Engineer: An arginine on a loop near the target's C-terminus sits between both chains of our antibody Fv. The target is a phage protein from Clostridioides: MNKIQKDKVDKYKNILKRLDNAEAYYNQLDDSKFKDIEKSSAYITLCNLIKEAGELYIELKEENIMVSRWN
The starting Fv is: VH: QVQLQESGPGLVKPSETLSLTCTVSGGSIREVRVYWTWIRQSPGKGLEWIGHITGLGSTYYNPSLKSRLTISIDTSKTQFSLKLSSVTAADTAIYYCVRDDLKDNKYIWGQGTMVTVSS VL: DIQMTQSPSSLSASVGDRVTITCQASQDNRLEFNWYQQKPGKAPKLLIYDASKLQTGVPSRFSGSGSGTDFTFTISSLQPEDIATYFCQHTSLDETAFGGGTKVEIK

The predicted pose of the binder on its target:
């Protein structure tokens, strides 16, 4: 695995960690204490992270580098 | 606990559209790291992944079925569905809806529903 | 697309025998490889996930091993209730593939 591929793997793992944090934040938002916009924005952030992780996963898979989808 | 139940006609005529609905109970269909999945099983092809949809409506389809396949989600009814057009006898199978949890690599399976394609 | 080749397609063994089933993936498959048990009229039941991890509530006589392209499922001492068909599975973000299955019977 070359340096560019190693950097992609590291980026993928970082996105998964950010996704864990963003999901924990989203799940703790109380609708009675927060505006609908704040909860909708947290949800959009989650979906963007999932999309970015999925795109990297596919790039790595096509380079024959397998990473866990829930690591 | 999350439970899944398939529903739809058990008999479909050749060339028509197979339509199934999966009703999800005991949990949210908008979970962000879940694939709402269709899998079928037949004596000829065994277990075959059909495709899946996310809570946001993003879809991934088996290439062999893609041209005939639509998977959709209705978050207000807590349901996701399958439409397969132009069916033939080769589409006769038990159809399962499945919750694929991307965090723990665990599947929750519905009971399955038999669909027969016959005149 | 990943192709899964599972062997054998069927086997017959005695109670207490060691049973081994293999799957070969057409591409390197290191992390997302599962084994299922299916009894007639029932949905598949997950036994082993991530190649070697035992699902909660599954007896310890079931085990899995392997990495890359070659994966093995073992029943250390076959029991009468283990009569079933067993499947391997690879799953990823954009596809899932199953082995053809192995029907296990008691002699």
């Amino acid at each position: 695995m070359n340096k560019i591929q190693k950097d992609k793997v590291d980026k993928y793992k970082n996105i998964l960690k950010r996704l864990d944090n963003a999901e924990a934040y989203y799940n703790q938002l109380d609708d009675s204490k927060f505006k609908d916009i704040e909860k909708s924005s947290a949800y959009i952030t989650l979906c963007n992270l999932i999309k970015e992780a999925g795109e990297l996963y596919i790039e790595l898979k096509e380079e024959n580098i397998m990473v866990s989808r829930w690591n | 606990q999350v439970q899944l139940q398939e529903s739809g006609p058990g008999l479909v005529k050749p060339s028509e559209t197979l339509s199934l609905t999966c009703t999800v109970s005991g949990g949210s269909i908008r979970e962000v790291r879940v694939y709402w999945t269709w899998i079928r099983q037949s004596p000829g092809k065994g277990l075959e992944w059909i495709g899946h949809i996310t809570g946001l409506g993003s879809t991934y389809y088996n290439p062999s079925l893609k041209s005939r396949l639509t998977i959709s989600i209705d978050t207000s009814k807590t349901q996701f569905s399958l439409k397969l057009s132009s069916v033939t006898a080769a589409d006769t199978a038990i159809y399962y809806c499945v919750r694929d949890d991307l965090k723990d690599n665990k599947y929750i399976w519905g009971q399955g529903t038999m669909v027969t394609v016959s005149s | 697309d990943i192709q899964m080749t599972q062997s054998p397609s069927s086997l017959s063994a005695s109670v207490g025998d060691r049973v081994t089933i293999t799957c070969q993936a057409s591409q390197d498959n290191r992390l997302e490889f599962n084994w299922y048990q299916q009894k007639p009229g029932k949905a598949p039941k997950l036994l082993i996930y991530d190649a070697s991890k035992l699902q909660t509530g599954v007896p310890s006589r079931f085990s899995g091993s392997g990495s890359g392209t070659d994966f093995t499922f073992t029943i250390s001492s076959l029991q009468p209730e283990d009569i079933a068909t067993y499947f391997c599975q690879h799953t990823s973000l954009d596809e899932t593939a199953f082995g053809g299955g192995t029907k296990v019977e008691i002699k």
How is that arginine held?

Analyst: Arg69 forms a salt bridge with heavy Asp100, while light Glu32 and light Ser92 hydrogen-bond to its backbone. Numbering is sequential along each chain, and residues not marked heavy or light are the target's. Every structure and binding outcome here is an in silico prediction, not a measurement.

Engineer: Each round is compared with the parent, the best design so far. What does heavy D104I/light L31I do?

Analyst: Heavy Asp104 has no stable contact, and light Leu31 rests on Val67 and Ser68. Predicted affinity is essentially unchanged, so the parent stays. Heavy Ile104 also finds no partner and light Ile31 only grazes Val67, suggesting that this leucine's packing matters little.

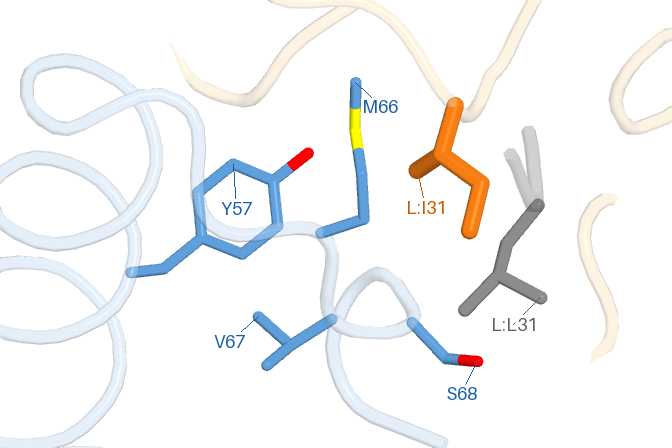
Light L31I near Val67 and Ser68, with the old side chain gray, the new one orange and target residues blue. Here and below, any dashes link polar atoms that lie close in one sampled model; the discussion ignores those that don't recur across predictions.

Engineer: And heavy R33S/light S92T?

Analyst: Heavy Arg33 touches Leu19 and pairs with Asp20 and Glu23. Light Ser92 lies against Tyr57 and hydrogen-bonds to Lys61 and Arg69. The variant scores below the parent. It has no reliable pose, so neither swap can be singled out.

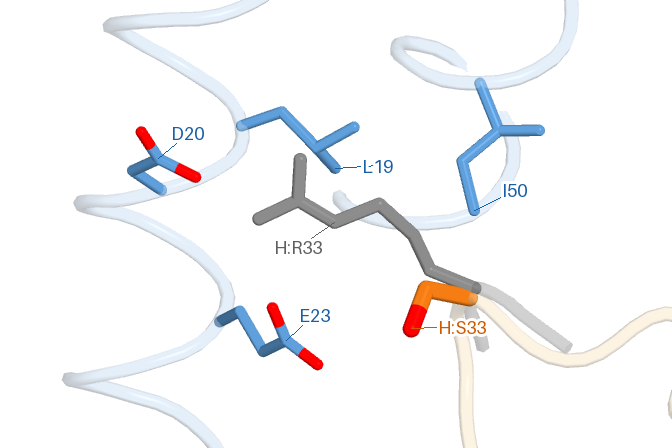
Heavy R33S near Leu19, Asp20 and Glu23, overlaid on the parent's pose.

Engineer: What about light L31V/L93A?

Analyst: Light Leu31 covers Val67 and Ser68, and light Leu93 meets Tyr57 and Arg69. Computed binding goes down, and the pose is uncertain. Both side chains shrink, so lost nonpolar contact is a plausible cause.

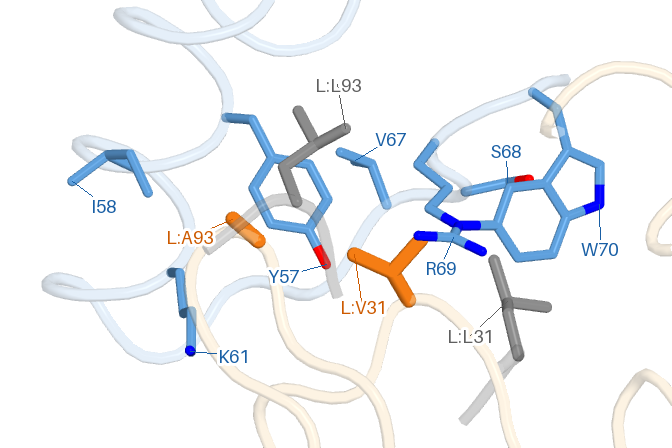
Light L31V/L93A near Tyr57, Val67, Ser68 and Arg69, overlaid on the parent's pose.

Engineer: How does light T91L/S92M fare?

Analyst: In CDR-L3, light Thr91 skims Arg69 and Trp70, beside light Ser92 on Tyr57, Lys61 and Arg69. The pair far outperforms the parent in silico and replaces it. Light Leu91 packs against Arg69. Light Met92 keeps Tyr57 and its backbone bond to Arg69 but gives up Lys61. Greasier side chains probably suit the tyrosine ring and the arginine's hydrocarbon stem.

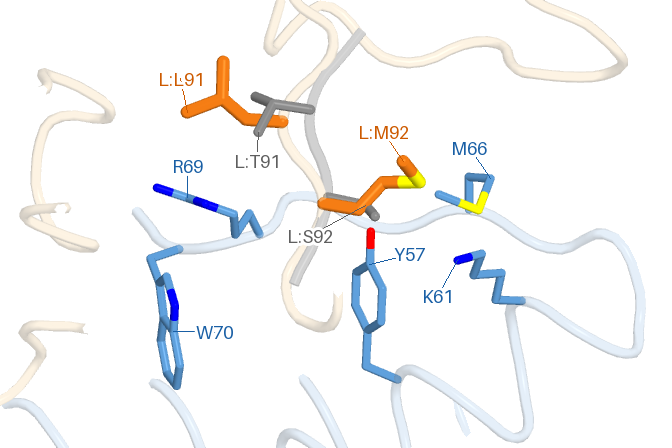
Light T91L/S92M beside Tyr57, Lys61, Arg69 and Trp70.

Engineer: What happens with heavy N105R/light L93P?

Analyst: Heavy Asn105 now hydrogen-bonds to Arg69. Light Leu93 touches Gly54, Tyr57, Arg69 and Trp70, with a backbone bond to Tyr57. Predicted affinity is much lower, and no dependable pose emerges. An added arginine could repel Arg69, while proline could distort the loop.

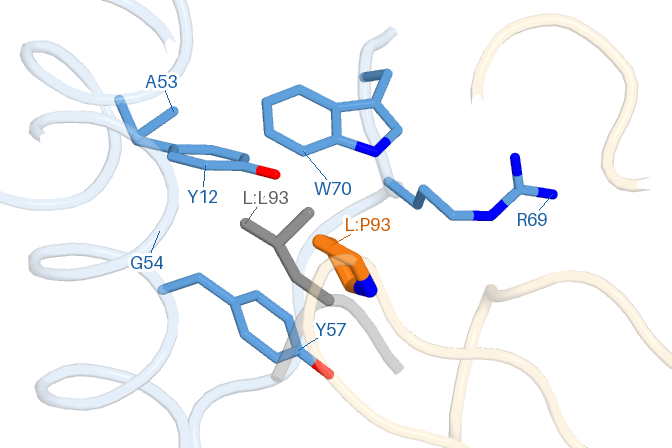
Light L93P near Gly54, Tyr57, Arg69 and Trp70.

Engineer: And heavy L56S/heavy K106E/light M92S?

Analyst: Heavy Leu56 lies on Tyr43, Ile44 and Cys47, heavy Lys106 has no lasting contact, and light Met92 holds Tyr57 and Arg69. This combination underperforms in silico. Heavy Ser56 keeps only Cys47, and heavy Glu106 stays unengaged. Light Ser92 regains Lys61, but both it and heavy Asn105 lose their bonds to Arg69. That looser hold may be the cost.

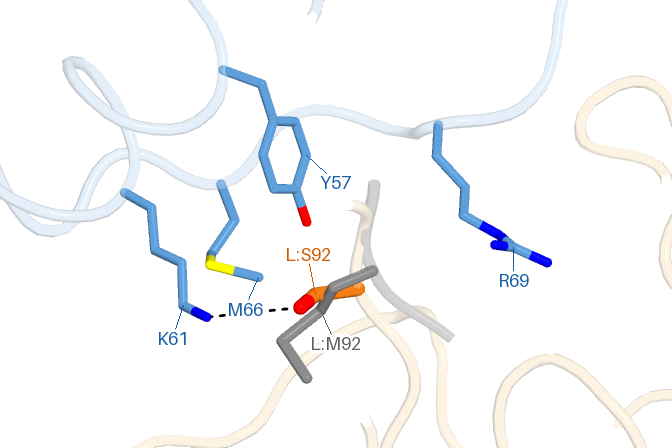
Light M92S near Tyr57, Lys61 and Arg69.

Engineer: What comes of heavy R33Q/S58N/L102I?

Analyst: Heavy Arg33 still engages Leu19, Asp20 and Glu23, heavy Ser58 has no steady partner, and heavy Leu102 touches Trp70. Computed binding goes up, making this the parent. Heavy Gln33 moves onto Trp70, heavy Ile102 spans Arg69 and Trp70, and heavy Asn58 remains free. Better packing around the target's loop may outweigh the lost salt bridges, though no swap is isolated.

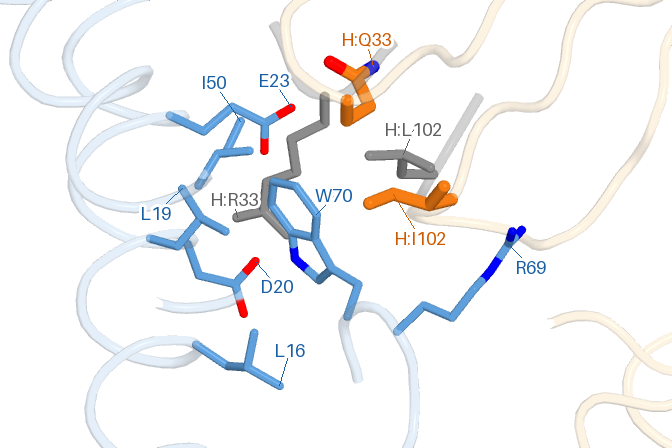
Heavy R33Q/L102I near Asp20, Glu23, Arg69 and Trp70.

Engineer: How about heavy L56P/heavy D101G/light D28Q?

Analyst: Heavy Leu56 contacts Cys47, while heavy Asp101 brushes Arg69 and light Asp28 brushes Met66. The variant scores far below the parent. Heavy Pro56 reaches Tyr43, Cys47 and Ile50, light Gln28 packs against Met66, and heavy Gly101 makes no stable contact. However, heavy Arg30 loses its backbone bond to Tyr43, and heavy Lys103 its salt bridge to Glu23. Proline and glycine may be reshaping the loops.

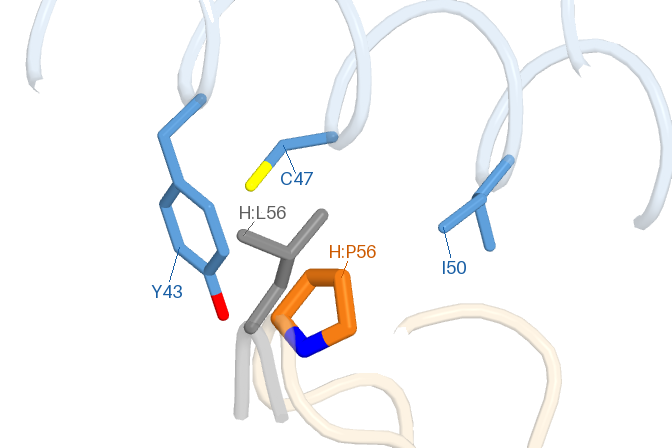
Heavy L56P by Tyr43, Cys47 and Ile50, with the parent overlaid on the new pose.

Engineer: And light L93F alone?

Analyst: Light Leu93 sits against Gly54, Tyr57 and Arg69, with its backbone bonded to Tyr57. Predicted affinity is lower. The ring keeps that packing and adds Tyr12 and Ala53, but the backbone bond disappears. Leucine seems to fit this hollow in a way that extra bulk disturbs.

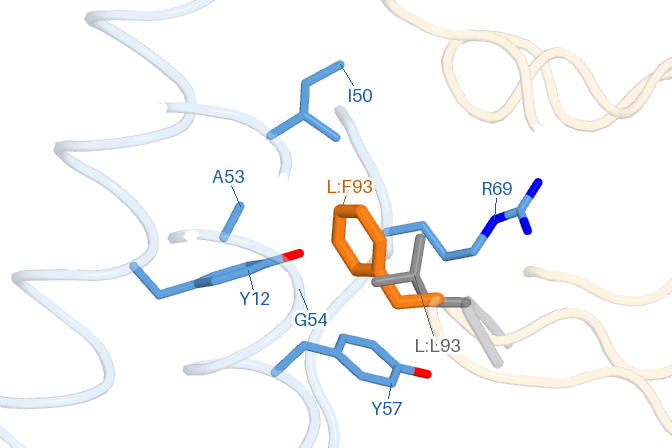
Light L93F among Tyr12, Ala53, Gly54, Tyr57 and Arg69.

Engineer: What does heavy I102Q/N105Y do?

Analyst: Heavy Ile102 covers Arg69 and Trp70, and heavy Asn105 hydrogen-bonds to Arg69. Computed binding goes down sharply, leaving no trustworthy pose. Making the first polar and the second bulky probably disrupts CDR-H3's hold on Arg69.

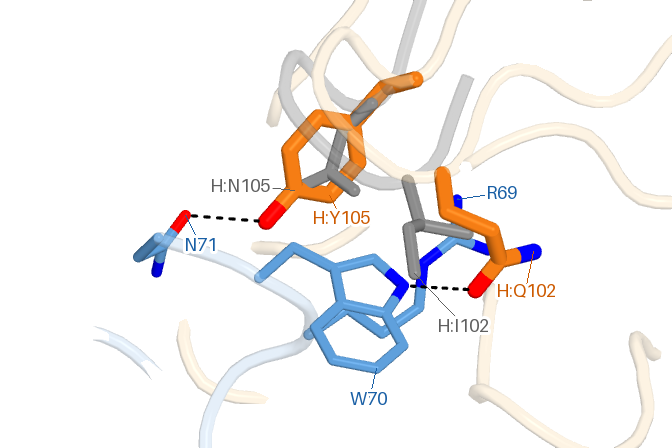
Heavy I102Q/N105Y near Arg69, Trp70 and Asn71.

Engineer: What about heavy T54N/light D28S?

Analyst: Heavy Thr54 has no stable contact, and light Asp28 grazes Met66. This pair scores above the parent and takes its place. Heavy Asn54 just reaches Ile50, and light Ser28 still only grazes Met66, which hardly explains the gain. It may be indirect, since heavy Leu56 picks up Ile50 and light Gln27 picks up Met66.

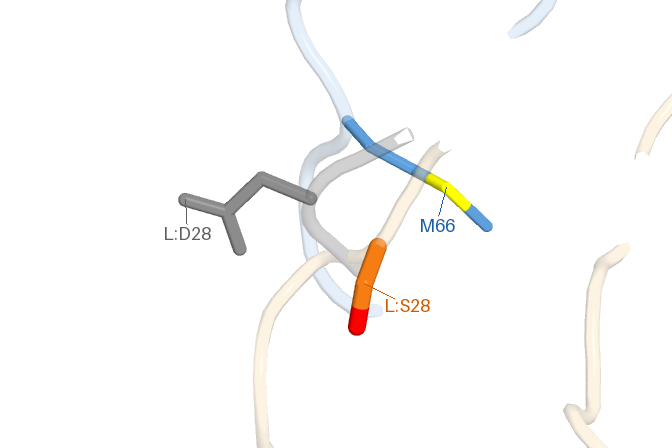
Light D28S near Met66.

Engineer: And heavy D101E?

Analyst: Heavy Asp101 makes only glancing contact with Arg69. The variant scores level with the parent, which stays. Glutamate is just as peripheral, so the longer acid apparently adds nothing.

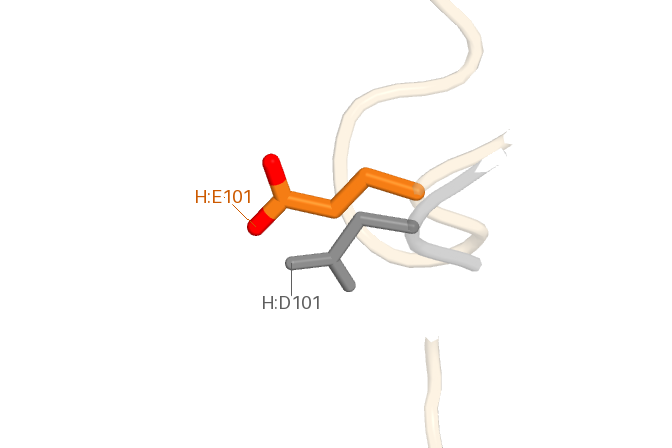
Heavy D101E, with no target residue close enough to draw.

Engineer: How does heavy L56S fare by itself?

Analyst: Heavy Leu56, in CDR-H2, now rests on Tyr43, Cys47 and Ile50. Predicted affinity is higher, and the swap is carried forward. Serine keeps only Cys47, but heavy Arg30 and heavy Val32 settle against Tyr43, the arginine regaining its backbone bond. A smaller residue may make room for CDR-H1. The earlier loss with this serine presumably reflects its companion swaps or that different parent.

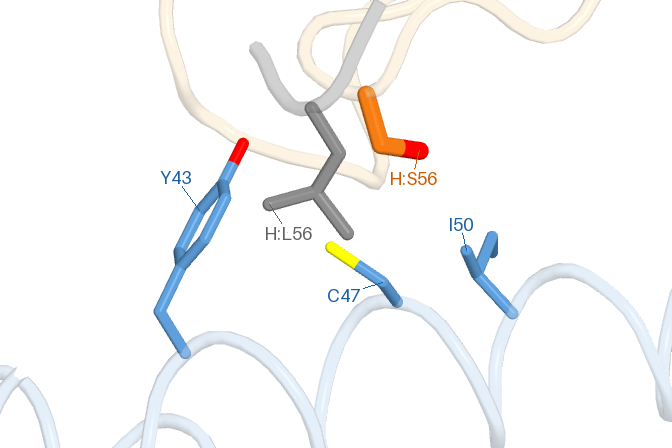
Heavy L56S beside Tyr43, Cys47 and Ile50.

Engineer: What happens with heavy V32S?

Analyst: Heavy Val32 nestles among Tyr43, Leu46, Cys47 and Ile50. The swap underperforms badly in silico. Serine retains only Leu46 and Ile50, and light Glu32 loses its salt bridge to Arg69. A small hydroxyl is probably a poor substitute for valine on this hydrophobic helix face.

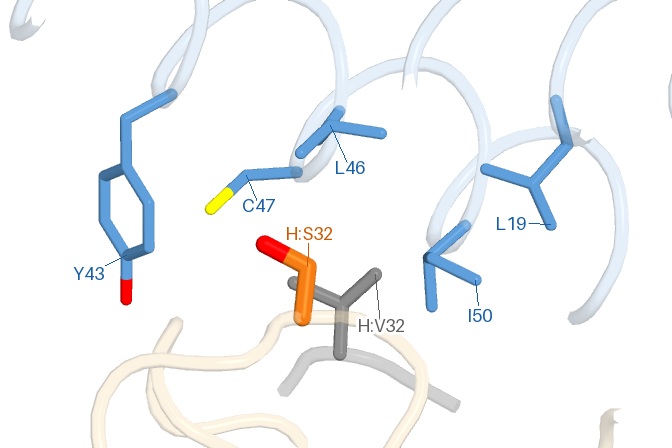
Heavy V32S among Tyr43, Leu46, Cys47 and Ile50.

Engineer: And heavy G55N/light L93N?

Analyst: Heavy Gly55 makes a backbone bond to Tyr43. Light Leu93 lies on Gly54 and Tyr57, with its own backbone bond to Tyr57. Computed binding goes down steeply. Heavy Asn55 keeps its bond, though heavy Arg30 leaves Tyr43. Light Asn93 touches Tyr57 and Arg69 but loses Gly54 and the backbone bond. A polar amide likely suits that hollow poorly, although either swap could contribute.

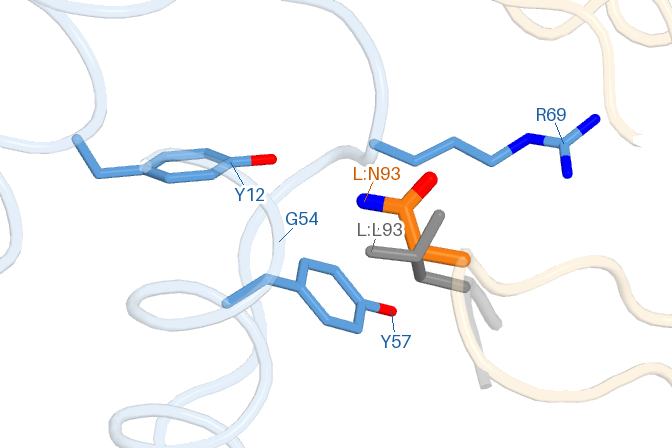
Light L93N near Gly54, Tyr57 and Arg69.

Engineer: What about light R30W?

Analyst: Light Arg30 leans on Met66. Predicted affinity is about the same, so the parent stays. Tryptophan only skims Met66 and Val67, suggesting that this edge offers a large ring little to grip.

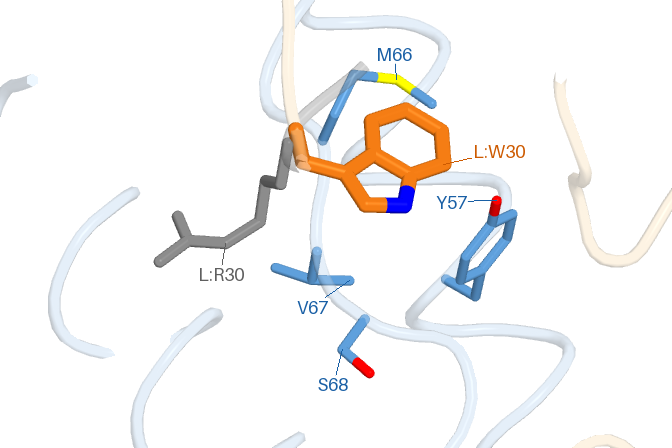
Light R30W near Met66 and Val67.

Engineer: Which design is best overall?

Analyst: The one carrying heavy R33Q/T54N/L56S/S58N/L102I and light D28S/T91L/S92M. It far outperforms the start in silico, with a confidently predicted interface. Its sequence is: VH: QVQLQESGPGLVKPSETLSLTCTVSGGSIREVQVYWTWIRQSPGKGLEWIGHINGSGNTYYNPSLKSRLTISIDTSKTQFSLKLSSVTAADTAIYYCVRDDIKDNKYIWGQGTMVTVSS VL: DIQMTQSPSSLSASVGDRVTITCQASQSNRLEFNWYQQKPGKAPKLLIYDASKLQTGVPSRFSGSGSGTDFTFTISSLQPEDIATYFCQHLMLDETAFGGGTKVEIK

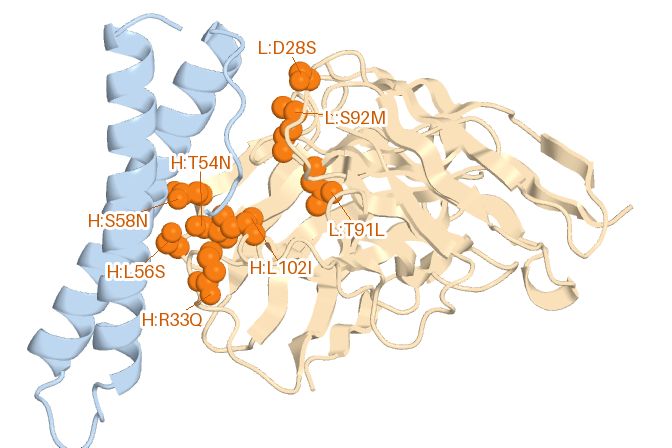
The whole final complex, with the target pale blue, the binder pale orange and side chains that differ from the start as orange spheres.

Engineer: So what does this target want from a binder?

Analyst: The predictions favor surrounding Arg69 with both polar and nonpolar partners. Heavy Asp100 and light Glu32 meet its charge, heavy Asn105 and the light Met92 backbone supply hydrogen bonds, and light Leu91 and heavy Ile102 pack against it. Heavy Gln33 and heavy Ile102 cover neighboring Trp70.

On the helices, they favor compact hydrophobic side chains: heavy Val32 against Tyr43, Leu46, Cys47 and Ile50, and light Leu93 against Gly54 and Tyr57. A small serine at heavy 56 appears to leave Tyr43 accessible. Complementary charges complete the site, with heavy Lys103 facing Asp20 and Glu23, and light Asp94 and light Glu95 facing Lys61.

The clearest things to avoid are serine at heavy 32 and replacing light Leu93. Every variant there loses predicted affinity, though only phenylalanine is tried alone. Prolines in the contacting loops and bulky residues at heavy 105 are also suspect, on evidence from combined swaps.